# Swapping side chains on an antibody against a WG repeat protein

A proline sits beside an aspartate in a short loop between two strands of the target, a WG repeat-containing protein from the Terrabacteria group. The binder, an antibody Fv, meets this loop and the nearby strands.

Target sequence: MVTMLFTFNEKGLIDTVYTDSRGRIVDDKIVPTPWQGRFWNYAEHSGMLVPLDGEVAWLLPDSIKPYWRGHITKIDYEFAQ

Starting design: VH: QVQLVQSGAEVKKPGSSVKVSCKASGGTVRYIIISWVRQAPGQGLEWMGWIMAFARLTNYAQKFQGRVIITADESSNTAYMELNSLKSEDTAVYYCAKIRGDYSSGSSYYTSSNFNIWGQGTMVTVSS VL: DIVLTQTPLSLPVSLGDQASISCRSSQSLLDSNGNSYLHWYLQKPGQSPKLLIYKVSNRASGVPDRFSGSGSGTDFTLKISRVEAEDLGVYFCSQLQLFPPGTFGAGTKLELK

The two are predicted to dock like this:
């Protein structure tokens, strides 16, 4: 069982996601490691609110180590008739 | 190695505010957790709050809730602690400290932490 | 809030003495693995506090082995086997939880007779 903690911005949208045990590959082994994600810059697209920006990081003892940051410049949707 | 250098001593009147700075080097304020701790003359240590700038998360001791504001400025790599509505009882040395986390099995990162690096302290004197 | 009670508040010593400082927690500091999350700091005269021992018995980097910690749950002890001049100052026990707040003991001043 993995414990997850969510925080929400003033509009009730996900601001951060934390878990105390996410699989991190270290020297070909999976090591459970605390993890934090942050999402912001929500935009409405085809009737849905989506975060255009995000950053994810490992919470290491001495520092937070980011390993992905992204910005979405284009979103396309396909709808079945 | 991370180092924390604080702003200089201040003398304030009751009812005013103080904003103490804590400049980080050897690390990035966005990616470390900075806590503030104070010590009144001849007294012990009192935790005030912390900031995790990466996640825009702050946590304040209940005693200071509503009077303390902890912020971080990534462009200057500096954390700040602002204490409002100052009283003579707020006369103290104010320290910033970097939190070191621990993620031993069965403990969350946030429950088994210590202060491994401290700033030099900033004396704030509140007098009439 | 978790209250940490230190005894004694003042500990006069001669150099070379053994010293023992107690810290008692109002609530158990025991985690689900049997570890206790109690830490010790030393504040030398005119200096910032420095981490001395973390999680009861683990010495921080550069801390000599004459310092030892013991205890579990609610009762903890810091011992100095042979006090040296650089050991003088105020010792604080501490626990830190980011959710909820951390606390410190009142301190024990180690000073020369």
């Amino acid at each position: 069982m993995v414990t997850m903690l969510f925080t929400f911005n003033e509009k009730g949208l996900i601001d951060t996601v934390y878990t105390d045990s996410r699989g991190r590959i270290v020297d070909d082994k999976i090591v459970p490691t605390p993890w934090q994600g942050r999402f912001w810059n929500y935009a409405e697209h085809s009737g849905m609110l989506v975060p255009l920006d995000g950053e994810v990081a490992w919470l290491l003892p001495d520092s937070i180590k980011p390993y992905w940051r992204g910005h979405i410049t284009k979103i396309d949707y396909e709808f079945a008739q | 190695q991370v180092q924390l250098v604080q702003s200089g001593a201040e003398v304030k009147k009751p009812g005013s505010s103080v904003k103490v700075s804590c400049k980080a080097s050897g690390g990035t304020v966005r990616y470390i957790i900075i806590s503030w701790v104070r010590q009144a003359p001849g007294q012990g240590l009192e935790w005030m709050g912390w900031i995790m700038a990466f996640a825009r998360l702050t946590n304040y001791a209940q005693k200071f809730q509503g009077r303390v504001i902890i912020t971080a400025d990534e462009s200057s790599n500096t954390a700040y602690m602002e204490l409002n509505s100052l009283k003579s009882e707020d006369t103290a040395v104010y320290y910033c400290a970097k939190i070191r986390g621990d993620y031993s099995s069965g403990s969350s990162y946030y429950t088994s932490s210590n202060f491994n690096i401290w700033g030099q302290g900033t004396m704030v004197t509140v007098s009439s | 809030d978790i209250v940490l009670t230190q005894t004694p508040l003042s500990l006069p010593v001669s150099l070379g003495d053994q010293a023992s400082i107690s810290c008692r927690s109002s609530q158990s500091l025991l985690d689900s693995n049997g570890n206790s999350y109690l830490h010790w700091y030393l504040q030398k005269p005119g200096q910032s506090p420095k981490l001395l021992i973390y999680k009861v018995s683990n010495r921080a980097s550069g801390v000599p082995d004459r310092f030892s910690g013991s205890g579990s749950g609610t009762d903890f002890t810091l011992k100095i086997s042979r006090v040296e001049a650089e050991d003088l100052g105020v010792y604080f026990c501490s626990q830190l939880q980011l959710f909820p707040p951390g606390t410190f003991g009142a301190g024990t001043k180690l000073e020369l007779k």

All structures and binding outcomes here are computed, not measured. Numbering runs sequentially along each chain, without an antibody scheme. Binder residues are marked heavy or light; all others are the target's.

At the start, heavy CDR-H3 meets that proline, P61, and its neighbor D62, while heavy F54 lies across the strands. Each candidate is compared with the parent, the best design so far.

## Heavy G101L and D102E

Which binds more strongly, the candidate with heavy G101L and D102E or the parent?

Prediction: The candidate appears stronger and becomes the parent.

Heavy L101 keeps glycine's backbone hydrogen bond to P61 and adds nonpolar packing against L59 and P61. Heavy 102 makes no steady contact before or after, so leucine is the likelier contributor, though contacts also shift elsewhere.

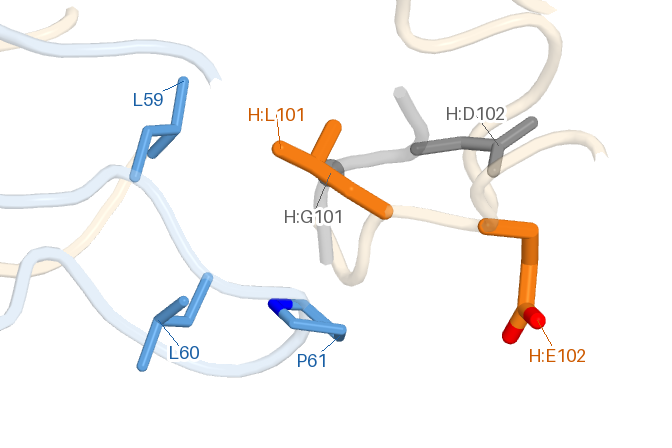
Heavy G101L and D102E with target L59, L60 and P61; old side chains are gray, new ones orange and target residues blue. Each close-up shows one of several predicted models, with close polar atoms joined by dashes; some don't hold up in repeat predictions, and the text doesn't count them.

## Heavy L101M and Y110L

After heavy L101M and Y110L, does the antibody bind more or less avidly?

Prediction: Less avidly, it seems. The parent stays.

In the parent, heavy L101 covers L59 and P61, while heavy Y110 rests against P34 and L59 and hydrogen-bonds to the L59 backbone. The candidate cannot be placed reliably, so what it loses is unknown.

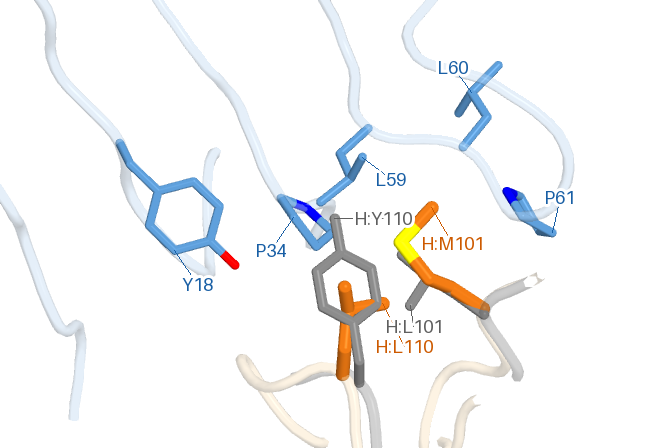
Heavy L101M and Y110L with target Y18, P34, L59, L60 and P61.

## Heavy R30Y and Y110F

Heavy R30Y and Y110F: keep or toss?

Prediction: Toss; binding worsens.

Heavy Y30 hydrogen-bonds to R38 and removes a like-charge pairing, but gives up the salt bridge to E55. Heavy F110 retains P34 but loses L59, lacking the hydroxyl to bond with its backbone. A salt bridge from heavy E74 to R38 also goes. Any of these losses could matter.

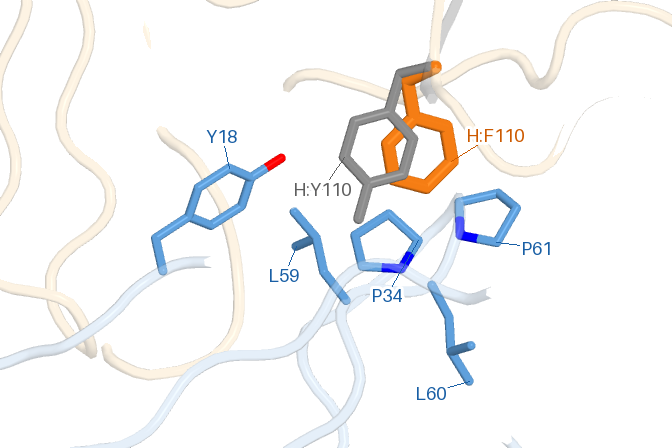
Heavy Y110F with target Y18, P34, L59, L60 and P61.

## Heavy Y31R and T111I

How does the candidate with heavy Y31R and T111I rank against the parent?

Prediction: It appears to bind more strongly, and both swaps carry forward.

Heavy R31 loses tyrosine's hydrogen bond to E55 and some packing, but preserves the backbone bond to I64. Heavy I111 reaches D20 and P34, where threonine has no steady contact. That added packing may outweigh the losses.

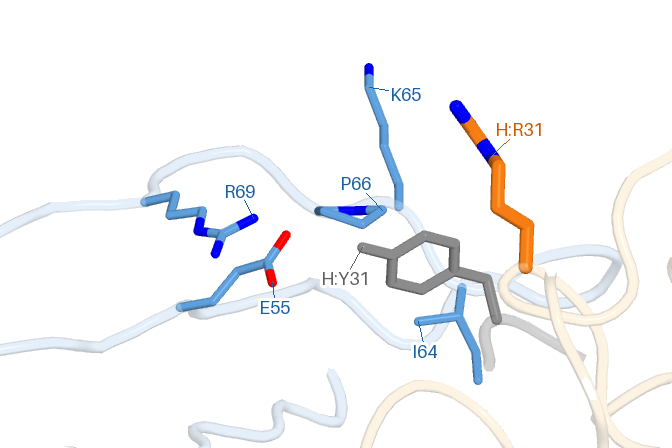
Heavy Y31R with target E55, I64, K65, P66 and R69.

## Heavy A55S and Y109G

Do heavy A55S and Y109G make binding tighter or looser?

Prediction: Tighter, it seems. This is the new parent.

Heavy 55 trades alanine's contact with T16 for packing against Q36 and R38 and a hydrogen bond to Q36, whose amide suits a small hydroxyl. Heavy G109 bonds to D20 through its backbone, where tyrosine only grazes it. Either new bond could help.

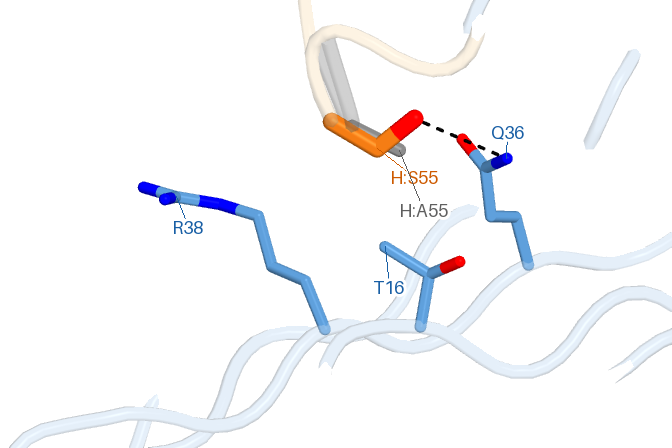
Heavy A55S with target T16, Q36 and R38.

## Heavy L57N and light L98V

Are heavy L57N and light L98V worth keeping?

Prediction: No; binding worsens sharply.

In the parent, heavy L57 leans on target L5 and light L98 on target Y18. A polar asparagine and a shorter valine may cover these hydrophobic residues poorly, but there is no dependable pose to confirm it.

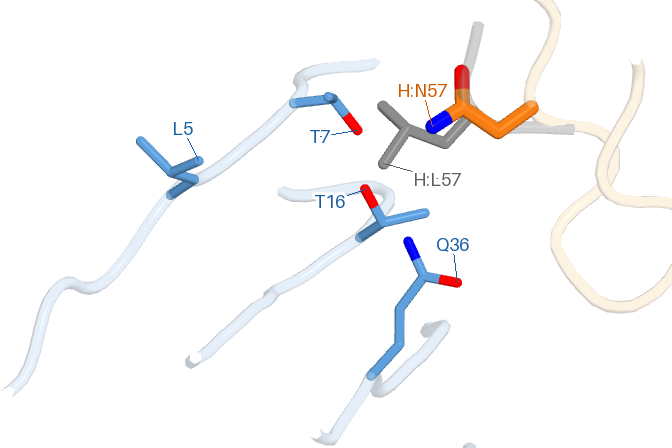
Heavy L57N with target L5, T7, T16 and Q36.

## Heavy R31M and F54L

Which holds the target better, the parent or the candidate with heavy R31M and F54L?

Prediction: The parent, by a wide margin.

Heavy F54 spans Q36, R38, E55, V56, A57, I64 and P66, and its backbone bonds to R38. Leucine retains only I64 and P66. Heavy M31 preserves the backbone bond to I64 and adds P66, so the missing ring is the likelier cause.

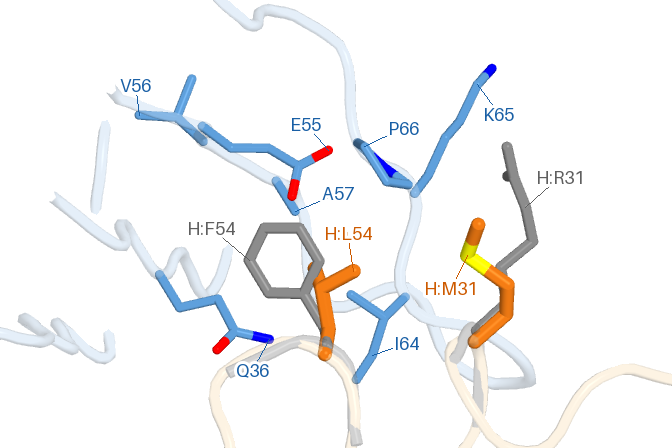
Heavy R31M and F54L with target Q36, E55, V56, A57, I64 and P66.

## Heavy S55D and R100Q

With heavy S55D and R100Q, is binding more or less avid?

Prediction: Much less avid, it seems. Both are dropped.

Heavy D55 lies against R38 but loses serine's hydrogen bond to Q36, and the heavy F54 backbone bond to R38 disappears. Heavy Q100 offers D62 a hydrogen bond in place of arginine's salt bridge and packing on the loop. Both sites plausibly suffer.

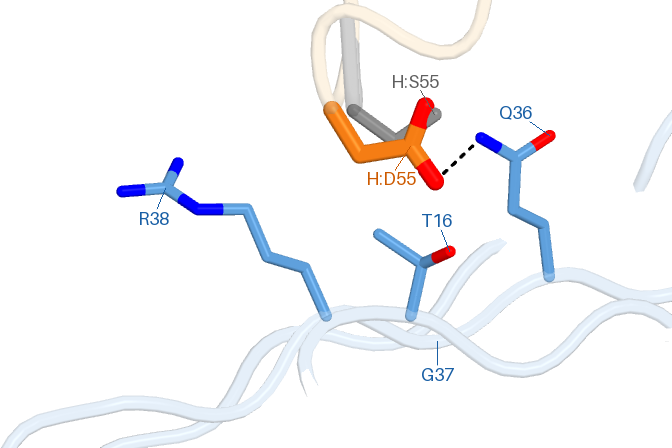
Heavy S55D with target T16, Q36, G37 and R38.

## Heavy R30S and K98R

Should heavy R30S and K98R stay or go?

Prediction: Go; binding weakens.

Heavy S30 escapes the like charges of R38 and R69, but forfeits the E55 salt bridge and merely brushes I64. Heavy R98 still pairs with D62, without lysine's hydrogen bond to its backbone. Either lost polar link may be responsible.

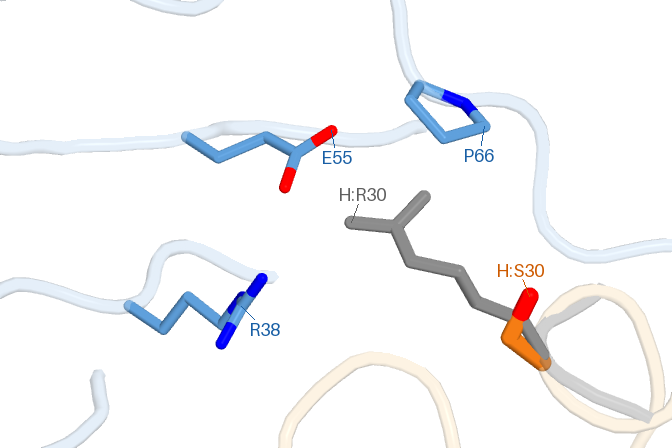
Heavy R30S with target R38, E55 and P66.

## Heavy R31E and G109Y

Set heavy R31E and G109Y against the parent: which binds more strongly?

Prediction: Neither; they look equivalent, and the parent stays.

The backbone bond from heavy 31 to I64 survives the charge reversal. Heavy Y109 exchanges glycine's bond to D20 for packing against M1, D20 and S21, while heavy F54 loses its bond to R38. The changes may be minor or may cancel.

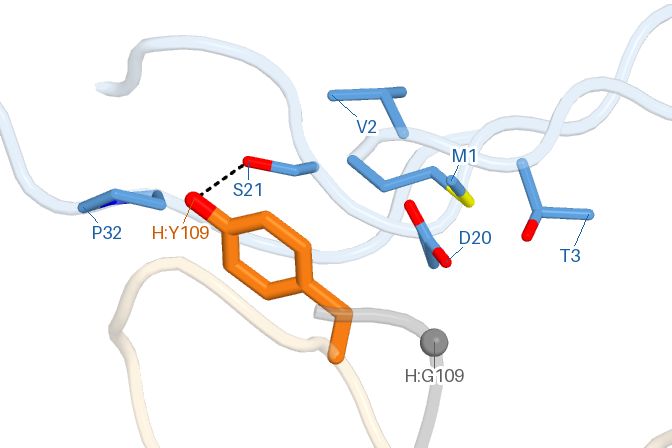
Heavy G109Y with target M1, V2, T3, D20, S21 and P32.

## Heavy S55T and Y103D

After heavy S55T and Y103D, does the antibody hold on more or less tightly?

Prediction: Less tightly, it seems. Neither swap is kept.

Heavy T55 still hydrogen-bonds to Q36. Heavy D103 scarcely reaches P61, whereas tyrosine lies against P34 and P61 and bonds to the L59 backbone. A short, charged side chain probably suits these prolines poorly.

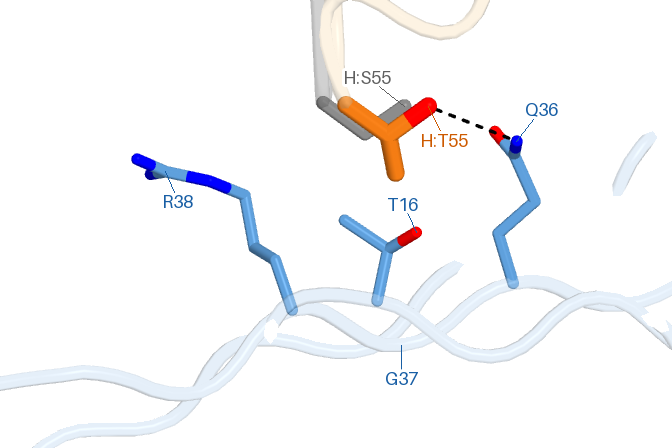
Heavy S55T with target T16, Q36, G37 and R38.

## Heavy I32M and S113Y

Heavy I32M and S113Y: keep or toss?

Prediction: Keep; binding improves, making this the parent.

Heavy I32 skims D62 and I64, and methionine skims only I64. Heavy 113 has no lasting target contact in either form. The contacts do not explain the gain.

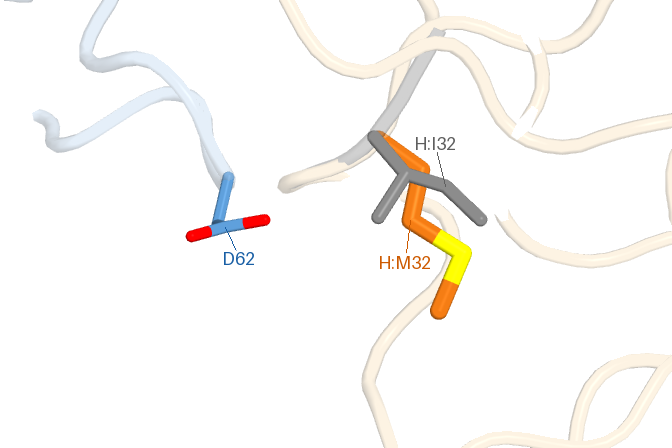
Heavy I32M with target D62.

## Heavy S108Q and G109L

Is the parent or the candidate with heavy S108Q and G109L the stronger binder?

Prediction: The parent, by far.

In the parent, heavy S108 hydrogen-bonds to the M1 backbone and heavy G109 just reaches D20. This stretch of loop may not accommodate both larger residues, although tyrosine is tolerated at heavy 109 earlier. The candidate's pose is too uncertain to tell.

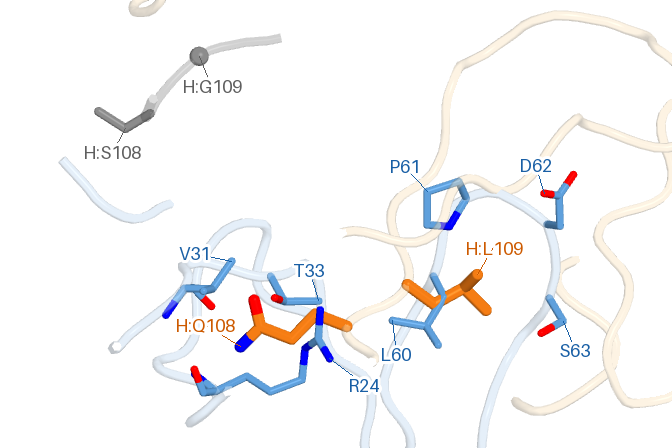
Heavy S108Q and G109L, laid onto the parent's pose, with target R24, V31, T33 and L60 through S63.

## Heavy K98R and L101I

Do heavy K98R and L101I leave binding more or less avid?

Prediction: Far less avid, apparently. The parent stands.

Heavy K98 bonds to the D62 backbone in the parent, and heavy L101 fits against L59 and P61. A bulkier charged tip or branching nearer the backbone could upset that fit, but no trustworthy pose emerges.

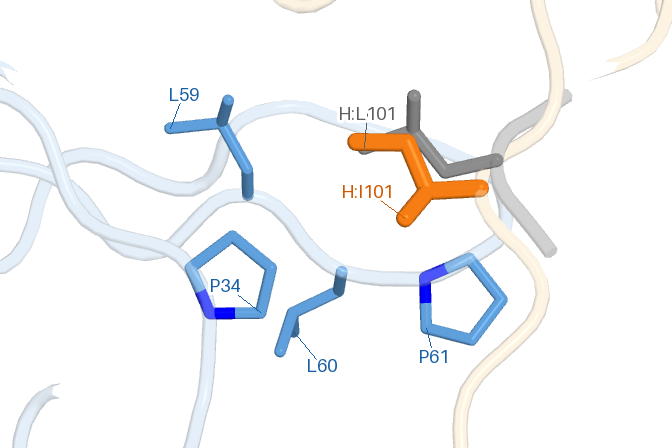
Heavy L101I with target P34, L59, L60 and P61.

## Heavy R31A and light L98Y

Should heavy R31A and light L98Y be kept or discarded?

Prediction: Discarded; binding worsens greatly.

Heavy A31 retains the backbone bond to I64, though heavy I33 loses its contact there. Light Y98 gives up leucine's packing against Y18, and light F99 comes away from L5 and Y18. The bulkier tyrosine may disrupt this hydrophobic patch.

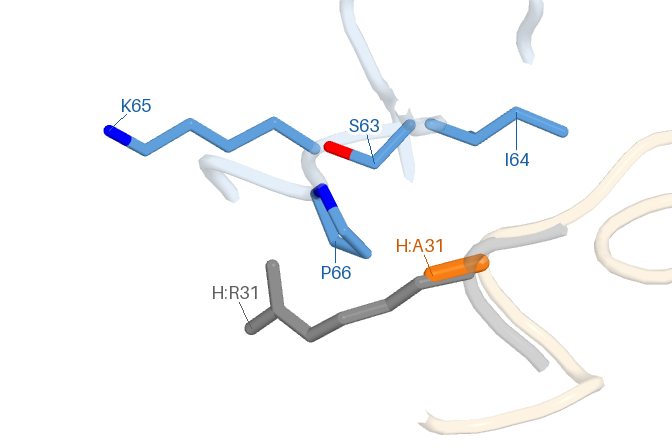
Heavy R31A with target S63, I64, K65 and P66.

## Heavy S55H and R100I

How does binding with heavy S55H and R100I compare with the parent's?

Prediction: The parent binds far more strongly and is retained.

Its heavy S55 bonds to Q36, and its heavy R100 lies along P61 and D62. Histidine may crowd the first site, and isoleucine cannot complement the acidic D62. Without a reliable pose, both explanations are tentative.

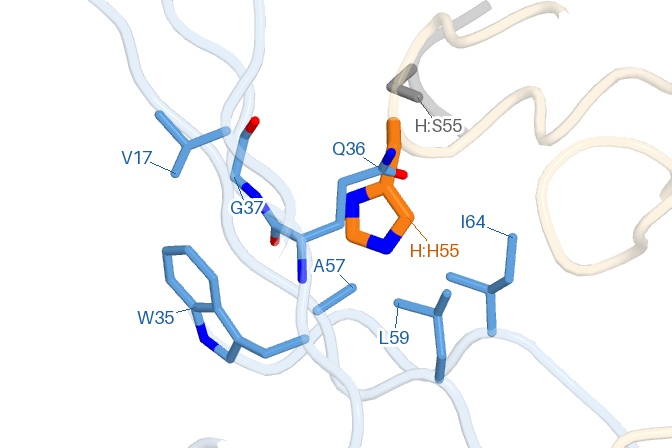
Heavy S55H, laid onto the parent's pose, with target V17, W35, Q36, G37, A57, L59 and I64.

## Heavy F54L and L101M

After heavy F54L and L101M, is the target bound more or less avidly?

Prediction: Much less avidly, it seems. Neither carries forward.

Heavy L54 keeps E55, I64 and P66 but loses Q36, R38, V56 and A57. Heavy M101 keeps its backbone bond and L59 contact, while shifting its packing from P61 to P34. Lost aromatic coverage again looks costly, though methionine may contribute.

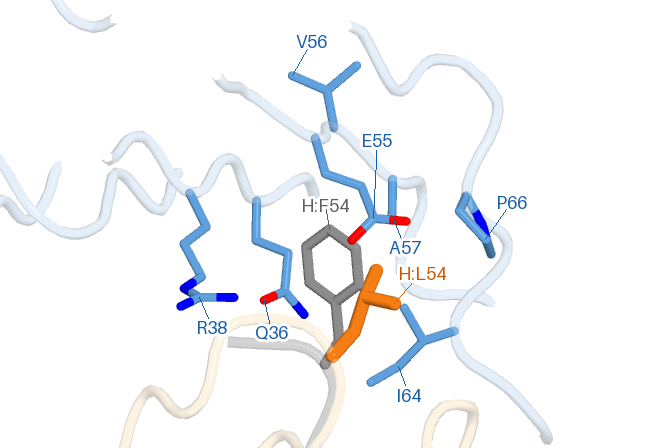
Heavy F54L with target Q36, R38, E55, V56, A57, I64 and P66.

## Heavy R31Y and S55A

Heavy R31Y and S55A both restore starting residues: keep or toss?

Prediction: Toss; binding falls steeply.

Heavy Y31 keeps the backbone bond and adds packing against I64 and P66, while heavy I33 loses I64. Heavy A55 touches T16 and Q36 but lacks serine's hydrogen bond. That bond may matter, though the paired swaps do not isolate it.

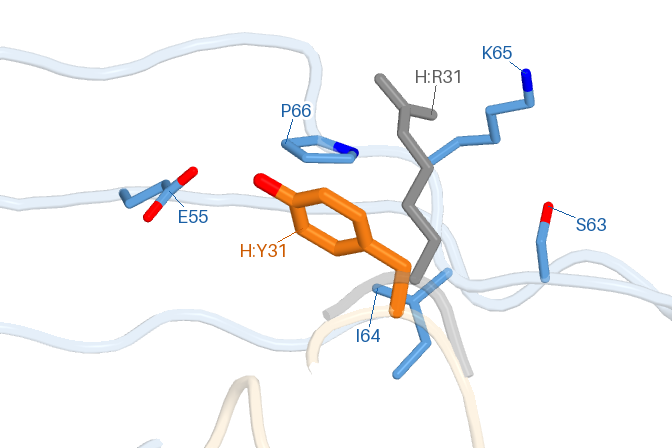
Heavy R31Y with target E55, S63, I64, K65 and P66.

## Which design comes out ahead?

The best design carries heavy Y31R, I32M, A55S, G101L, D102E, Y109G, T111I and S113Y, with the light chain unchanged. It is predicted to bind far better than the start, and its interface is modelled with moderate confidence.

Final design: VH: QVQLVQSGAEVKKPGSSVKVSCKASGGTVRRMIISWVRQAPGQGLEWMGWIMAFSRLTNYAQKFQGRVIITADESSNTAYMELNSLKSEDTAVYYCAKIRLEYSSGSSGYISYNFNIWGQGTMVTVSS VL: DIVLTQTPLSLPVSLGDQASISCRSSQSLLDSNGNSYLHWYLQKPGQSPKLLIYKVSNRASGVPDRFSGSGSGTDFTLKISRVEAEDLGVYFCSQLQLFPPGTFGAGTKLELK

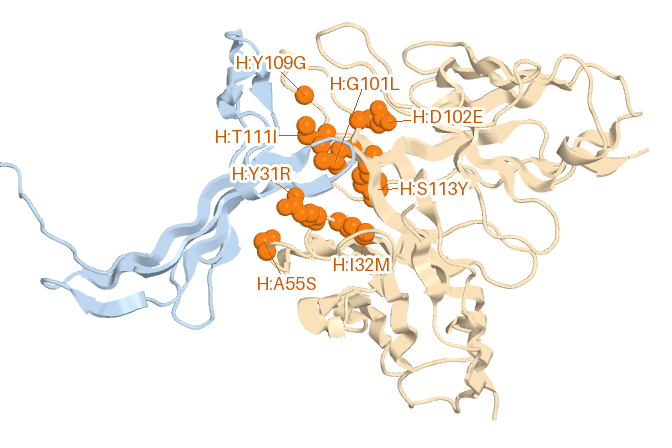
The whole final complex, with the target pale blue, the binder pale orange and side chains that differ from the start as orange spheres.

## What does this target want from a binder?

Because the swaps come in pairs, preferences at single positions are inferences. On the strands, the predictions favor a broad aromatic ring at heavy 54 and a small hydrogen-bonding serine at heavy 55, facing Q36. They also favor arginine at heavy 30 to pair with E55, despite the positive charges nearby.

Around the P61 loop, they favor leucine at heavy 101, tyrosine at heavy 103, and lysine and arginine at heavy 98 and 100 beside D62. Hydrophobic contacts complete the modelled interface: heavy I111 on P34, and heavy L57, light L98 and light F99 on the patch formed by target L5 and Y18. Heavy 31 bonds to I64 through its backbone with every side chain tried.

The predictions argue against shrinking heavy F54, putting charge or bulk at heavy 55, removing the positive charge at heavy 100, or replacing heavy Y103 or Y110. Even conservative replacements for heavy L101 and light L98 appear only in candidates predicted to bind more weakly, which suggests that these sites need the shape of leucine as well as its hydrophobicity.